Biochemist: How does a small protein grip a site that combines a greasy helix with an open strand edge? The helix calls for nonpolar side chains, while the strand needs backbone hydrogen bonds. Our target is a bacterial FeoB-type G domain-containing protein.

Target sequence: MNIVLVGNPNVGKSVIFNALTGKYVTVSNYPGTTVEVAKGVGKFSGHTLSVIDTPGVNSLTAHSEDEKVTKDILSRSDISAIVQVADSKNMKRSLLLTLELMELNIPLVLNLK

Starting minibinder, 63 residues: MKRKLLVEVFDLDGNLLEEKPYEQKSVGNLKVVLDGDVDEGVIFRFKDEDGKVLKEVRSERIN

Predicted starting complex, target first:
């Protein structure tokens, strides 16, 4: 299963990434960019997960390098689900991103923390 | 013809937090989970052009 983590900057997305993944975590630049992307492998309910941790973004408009990388990762045809990590105390910013992610027509889990 | 949907997001007290036209013909696969010590949730409501509610997605606690 291929999972992509998405969220606004500084929502604590790395906590969820660490909870989903184990020892096999790599960090490298996304091809052709200086944007770091973390990838890891974990297990959930007996299933092996491949998890990609994207940079924090407020939108998918592709104005910033982080937004371009995130949008490019989300264009993959092999994504099983998107997990959005959201700060419930900043709901408006979170929901604006949620509504953009819903337009991608990929299974979406909104994780309010 | 492709129909526009309306997505409304409410808190549990019934206050509207966000709404936006939704360009897809059908409701996507959305799940909302409350993680940890979150004391509020949300409800997503999907409506057609006539105001008919097609689907609601409520927050679920995972603990």
């Amino acid at each position: 299963m291929n999972i992509v983590l998405v969220g606004n900057p500084n929502v604590g997305k790395s906590v969820i990434f660490n909870a989903l993944t184990g020892k096999y975590v790599t960090v490298s630049n996304y091809p052709g960019t200086t944007v770091e992307v973390a990838k890891g492998v974990g297990k959930f309910s007996g299933h092996t997960l491949s998890v990609i941790d994207t940079p924090g973004v407020n939108s998918l408009t592709a104005h910033s390098e982080d937004e371009k990388v995130t949008k490019d990762i989300l264009s993959r045809s092999d994504i099983s689900a998107i997990v959005q990590v959201a700060d419930s105390k900043n709901m408006k910013r979170s929901l604006l991103l949620t509504l953009e992610l819903m337009e991608l027509n990929i299974p979406l889990v909104l994780n309010l923390k | 013809m492709k129909r526009k949907l309306l997505v409304e997001v409410f808190d549990l007290d019934g206050n509207l937090l966000e709404e936006k036209p939704y360009e897809q013909k059908s409701v996507g696969n959305l799940k909302v989970v409350l993680d940890g010590d979150v004391d509020e949730g949300v409800i997503f409501r999907f409506k057609d052009e006539d105001g008919k509610v097609l689907k609601e997605v409520r927050s679920e606690r995972i603990n």

Structural biologist: All the structures and binding outcomes here are computed, and none is measured. The binder's third strand pairs with the target's strand from L108 to L112, while its other strands cover the helix bearing target L95, L99, M102 and E103.

Biochemist: Take F10L. Binder F10, in the first strand, has no lasting contact with the target.

Structural biologist: The mutant ranks higher and becomes the working design. L10 makes no contact either. Elsewhere, binder V7 gains target L95 while binder L17 and E18 lose it, so the effect may be indirect.

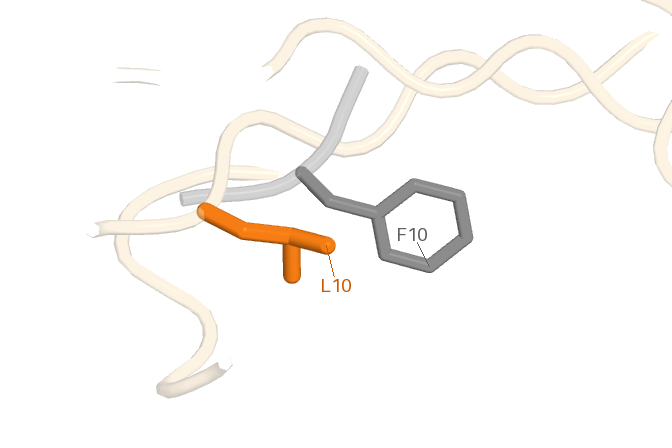
F10L, with no target residue near enough to draw; close-ups show the old side chain gray, the new one orange and target residues blue. Each close-up shows one of several predicted models, with close polar atoms joined by dashes; only those that persist from model to model count as bonds in the text.

Biochemist: What about K20Q? In the working design, this second-strand lysine rests against target L96.

Structural biologist: It is predicted to bind better, and we keep it. Q20 lies across target L95, L96 and L99. A long, uncharged side chain probably suits these leucines better than a charged one.

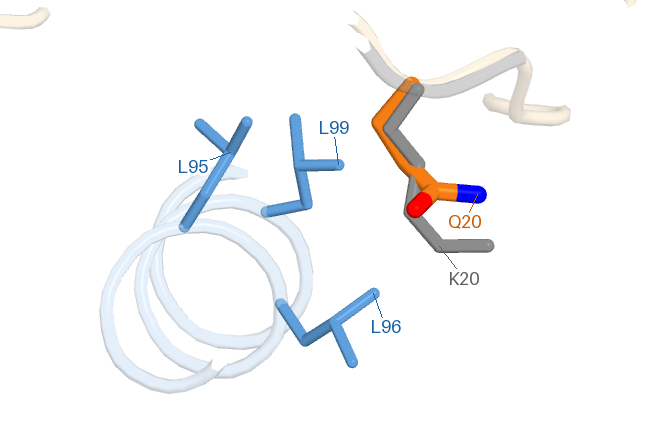
K20Q with target L95, L96 and L99.

Biochemist: And D35F? Binder D35, in the third strand, touches target N111 and shares a backbone hydrogen bond with L112.

Structural biologist: The ranking is about level, so D35 stays. The ring reaches target I16 and A19 instead of N111, and the backbone bond persists. That bond may matter more than the side chain.

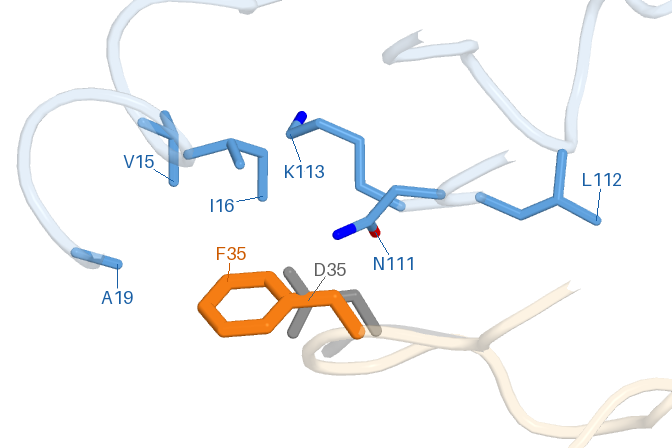
D35F with target I16, A19, N111 and L112.

Biochemist: Consider Q20N/N29F/F46V. Binder Q20 covers the helix leucines, loop residue N29 grazes target M102 and L108, and fourth-strand F46 leans on M102.

Structural biologist: Together they are expected to hurt badly. N20 retains only target L99, and V46 loses M102, although F29 meets P107 and makes a backbone bond with L108. Thinner coverage of the helix is a plausible cause, but the blame can't be divided from this mutant.

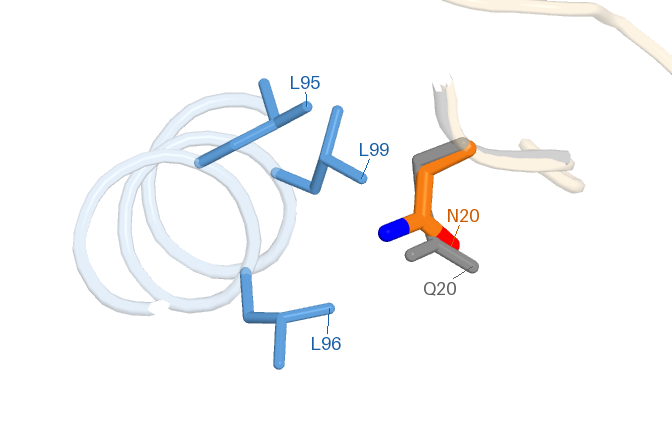
Q20N, from Q20N/N29F/F46V, with target L95, L96 and L99.

Biochemist: How does V9N fare? Binder V9 sits in the first strand, against target L95.

Structural biologist: It ranks far lower. N9 only brushes target M91, and binder Q20 loses L95 and L99. Asparagine is close to valine in size, so the likely trouble is a polar amide in a greasy spot.

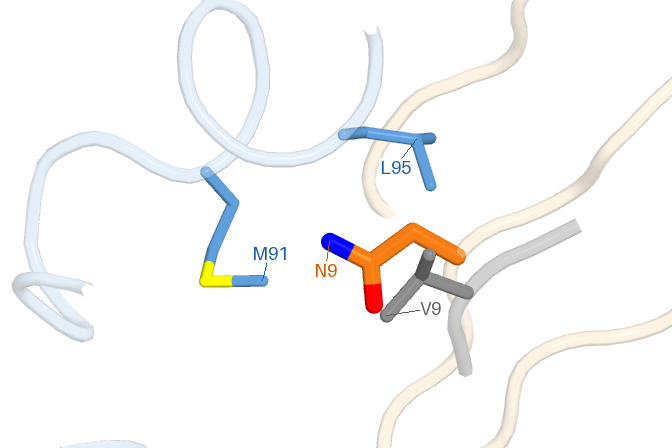
V9N with target M91 and L95.

Biochemist: What does Q20N do alone, given that the glutamine spans target L95, L96 and L99?

Structural biologist: The predicted binding is worse. N20 hydrogen-bonds to target K92 but leaves the leucines, apparently a poor trade for a chain one carbon shorter. The drop is smaller than the triple mutant's, suggesting that its other changes also cost something.

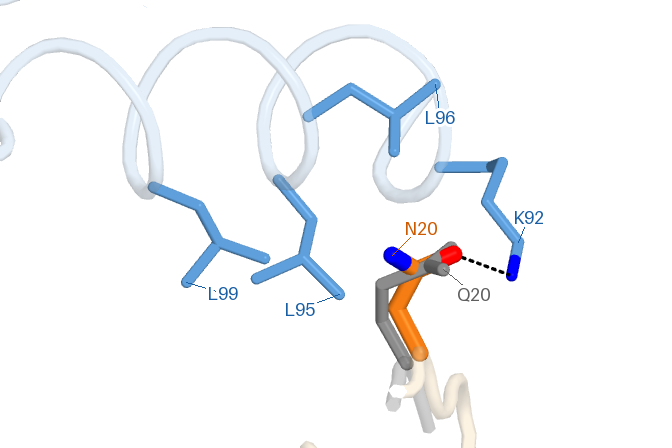
Q20N with target K92, L95, L96 and L99.

Biochemist: Now K2F. Binder K2, in a loop, forms a salt bridge with target E103.

Structural biologist: That change is expected to hurt. F2 finds no stable partner on the target, so a charge pair seems to be given up with nothing in its place. K2 stays.

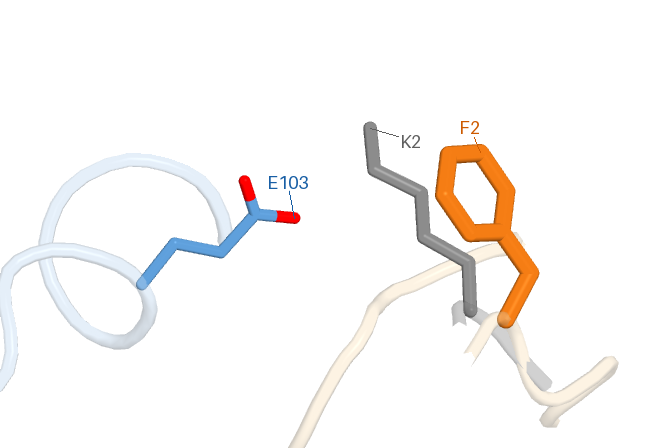
K2F with target E103.

Biochemist: And Q24M? Binder Q24, in the second strand, touches target E103 and hydrogen-bonds to the backbone of L99.

Structural biologist: This ranks higher and joins the working design. M24 lies against target L99 and E103, and binder Y22 gains a hydrogen bond to E103. Methionine keeps glutamine's reach, and its nonpolar chain probably suits this surface better than the amide does.

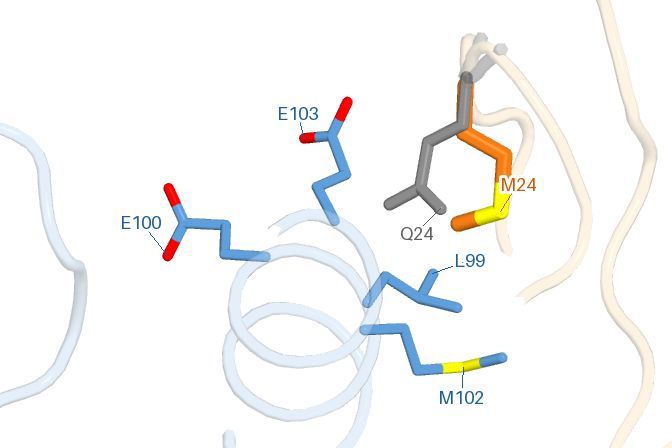
Q24M with target L99, E100, M102 and E103.

Biochemist: What of Y22F/G28Y/E60I? Binder Y22 covers target L96, L99, E100 and E103, with that hydrogen bond. Loop residue G28 skims M102, and sixth-strand E60 makes no lasting contact.

Structural biologist: The combination is predicted to bind better, so all three changes carry forward. F22 keeps target L96, L99 and E100, while Y28 and I60 have no persistent contacts. Binder M24 now reaches target M102, K25's backbone bonds to E103, and N29 bonds to M102's backbone. That region may sit more snugly, but no single change can take the credit.

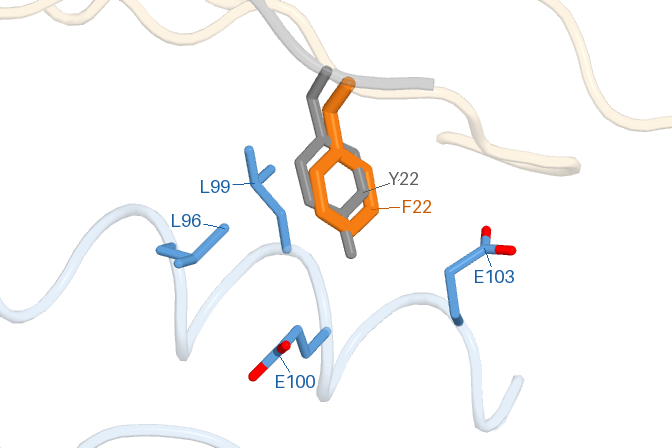
Y22F, from Y22F/G28Y/E60I, with target L96, L99, E100 and E103.

Biochemist: Take F44L. Binder F44, in the fourth strand, touches target M91, L95 and L110.

Structural biologist: The mutant ranks lower. L44 just grazes L95. The ring bridges the target's helix and strand, and leucine is presumably too small to fill that gap.

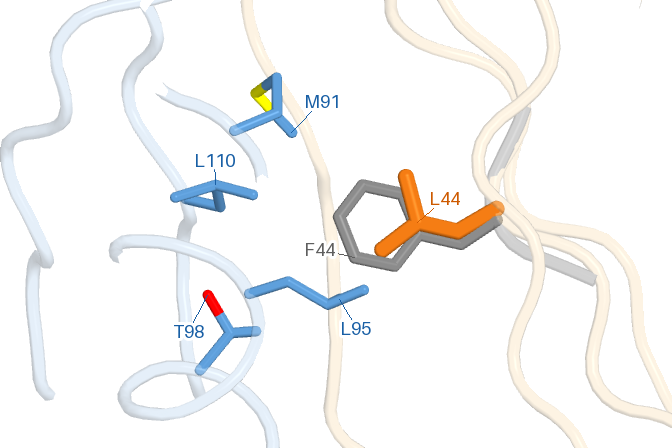
F44L with target M91, L95, T98 and L110.

Biochemist: How about V7L, where the binder's first-strand valine meets target L99?

Structural biologist: It is predicted to bind worse. L7 touches both L95 and L99, but binder Q20 loses L95, and F22 loses L96 and E100. The added bulk may push the neighbouring strand out of place.

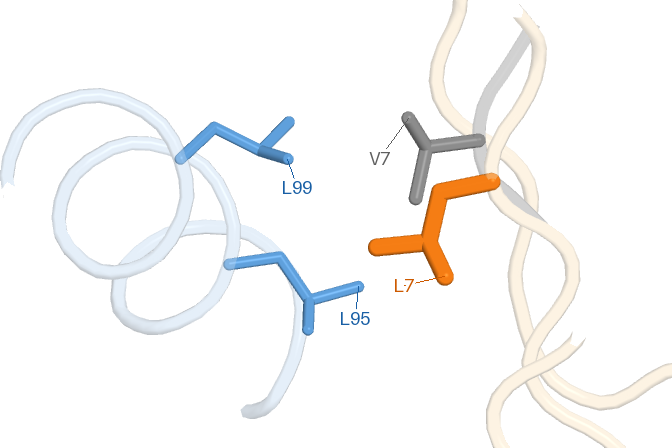
V7L with target L95 and L99.

Biochemist: And F22I? The binder's second-strand ring lies over target L96, L99 and E100.

Structural biologist: We expect it to hurt, and F22 stays. I22 holds on to L99 alone. Being hydrophobic seems insufficient here, since a compact, branched chain covers less helix than a flat ring.

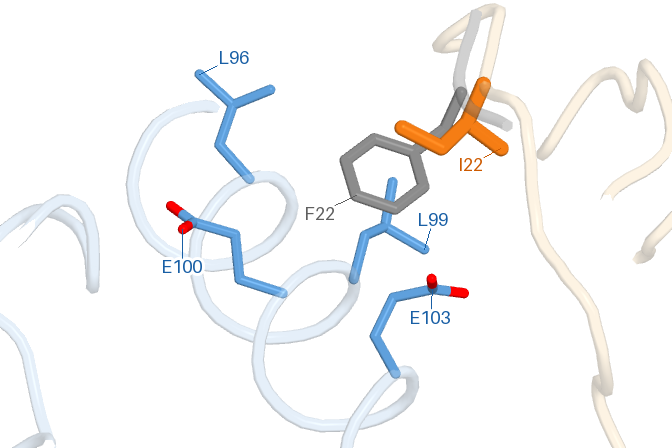
F22I with target L96, L99, E100 and E103.

Biochemist: Consider M24I/N29Q/D35E. Binder M24 touches target L99, M102 and E103. N29 hydrogen-bonds to the backbone at M102, I106 and L108, and D35 bonds to N111 and L112.

Structural biologist: This ranks much lower. I24 loses target L99, and Q29 retains only the backbone pairing with L108. E35 keeps its bonds and adds contact with I16 and K113. The losses at binder positions 24 and 29 are the likelier causes, though neither change is isolated.

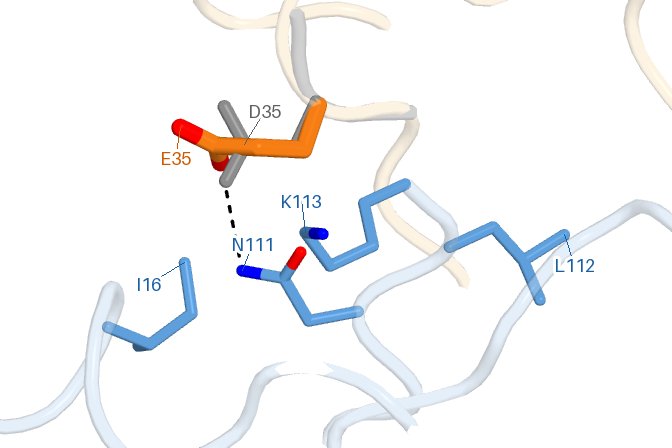
D35E, from M24I/N29Q/D35E, with target I16, N111, L112 and K113.

Biochemist: What happens with Q20V? Binder Q20 currently rests on target L95 and L99.

Structural biologist: Predicted binding weakens. V20 touches L95 and L96 but misses L99, and binder F22 loses L96. Taken with lysine and asparagine, this suggests that the position favors length without charge.

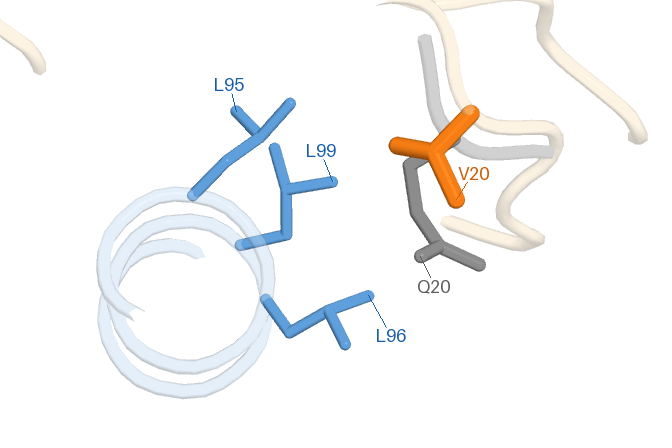
Q20V with target L95, L96 and L99.

Biochemist: And V33I? Binder V33, in the third strand, touches target V109 and N111 and pairs through its backbone with L110 and L112.

Structural biologist: It makes little predicted difference, so V33 remains. I33 has the same contacts. Both residues are beta-branched and well suited to strands, which probably preserves the pairing.

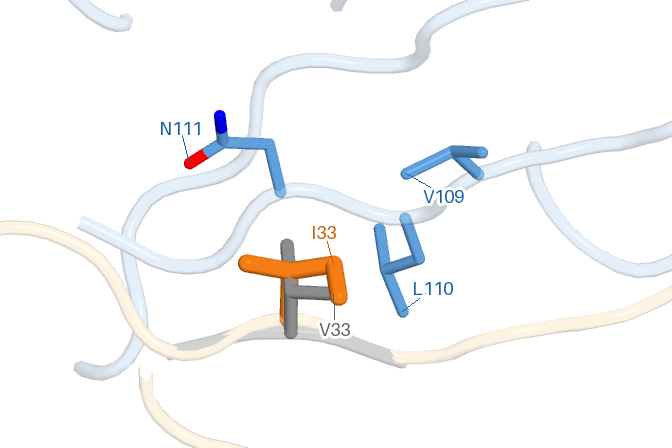
V33I with target V109, L110 and N111.

Biochemist: Take F22P/L34E/F44A. Binder F22 covers target L96, L99 and E100, third-strand L34 meets L112, and F44 bridges M91, L95 and L110.

Structural biologist: The mutant ranks far lower, and the prediction can't place it reliably on the target, so there are no new contacts to read. Proline can disrupt a strand, glutamate puts charge beside a leucine, and alanine leaves a hollow. Any of them could contribute.

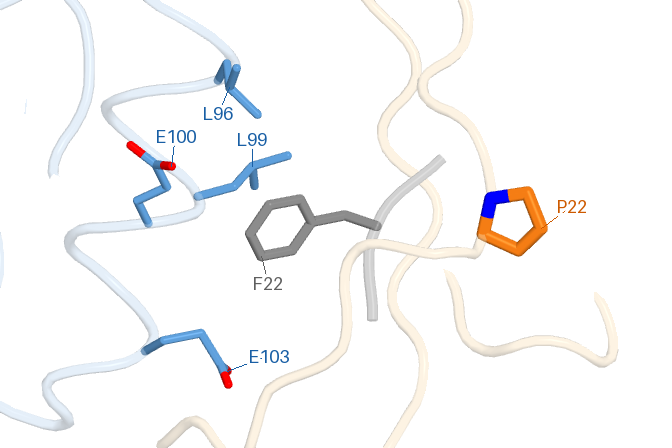
F22P, from F22P/L34E/F44A laid onto the earlier design's pose, with target L96, L99, E100 and E103.

Biochemist: What about M24V alone? The binder's methionine spans target L99, M102 and E103.

Structural biologist: It is expected to hurt a great deal. V24 merely skims E103, binder F22 loses L96 and E100, and K25 loses its bond to E103. Valine is probably too short, which would also fit isoleucine's failure to reach L99.

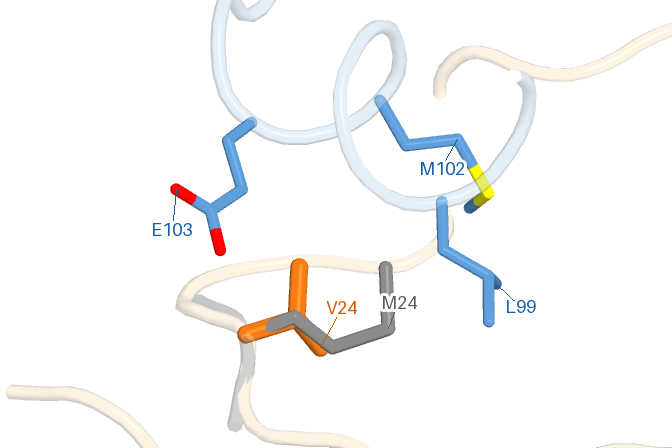
M24V with target L99, M102 and E103.

Biochemist: And E23R? Binder E23, in the second strand, has only glancing contact with target E103.

Structural biologist: The ranking hardly moves, and E23 stays. R23 is just as loosely engaged, so the reversed charge apparently finds no partner.

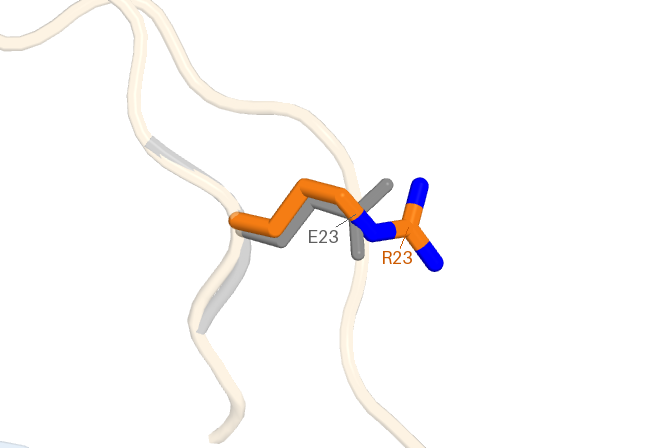
E23R, with no target residue near enough to draw.

Biochemist: Which design comes out best overall?

Structural biologist: The one carrying F10L/K20Q/Y22F/Q24M/G28Y/E60I. It ranks far higher than the start, and its interface is predicted with confidence.

Final sequence: MKRKLLVEVLDLDGNLLEEQPFEMKSVYNLKVVLDGDVDEGVIFRFKDEDGKVLKEVRSIRIN

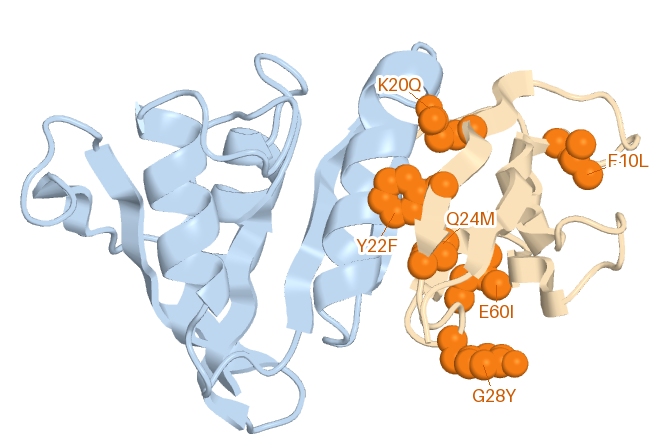
The final complex, with the target pale blue, the binder pale orange and side chains that differ from the start as orange spheres.

Biochemist: So what does this target want from a binder?

Structural biologist: The predictions favor a paired strand alongside a well-covered helix. Binder residues 29, 31, 33 and 35 make backbone bonds to target L108, L110 and L112, with nonpolar L30, V32 and L34 lying against those leucines. Positions 33 and 35 tolerate some variation.

Over the helix, the predictions favor valines at binder positions 7 and 9, a long neutral glutamine at 20, aromatic rings at 22 and 44, and a long, flexible methionine at 24. Binder K2 supplies a charge partner for target E103. N29 and F46 both contact target M102, though their separate worth is untested.

They argue against shortening the side chains at 20, 22, 24 or 44, adding bulk at 7, putting a polar group at 9, or removing the salt bridge at 2. A greasy side chain is expected to help only where its length and shape fit the surface.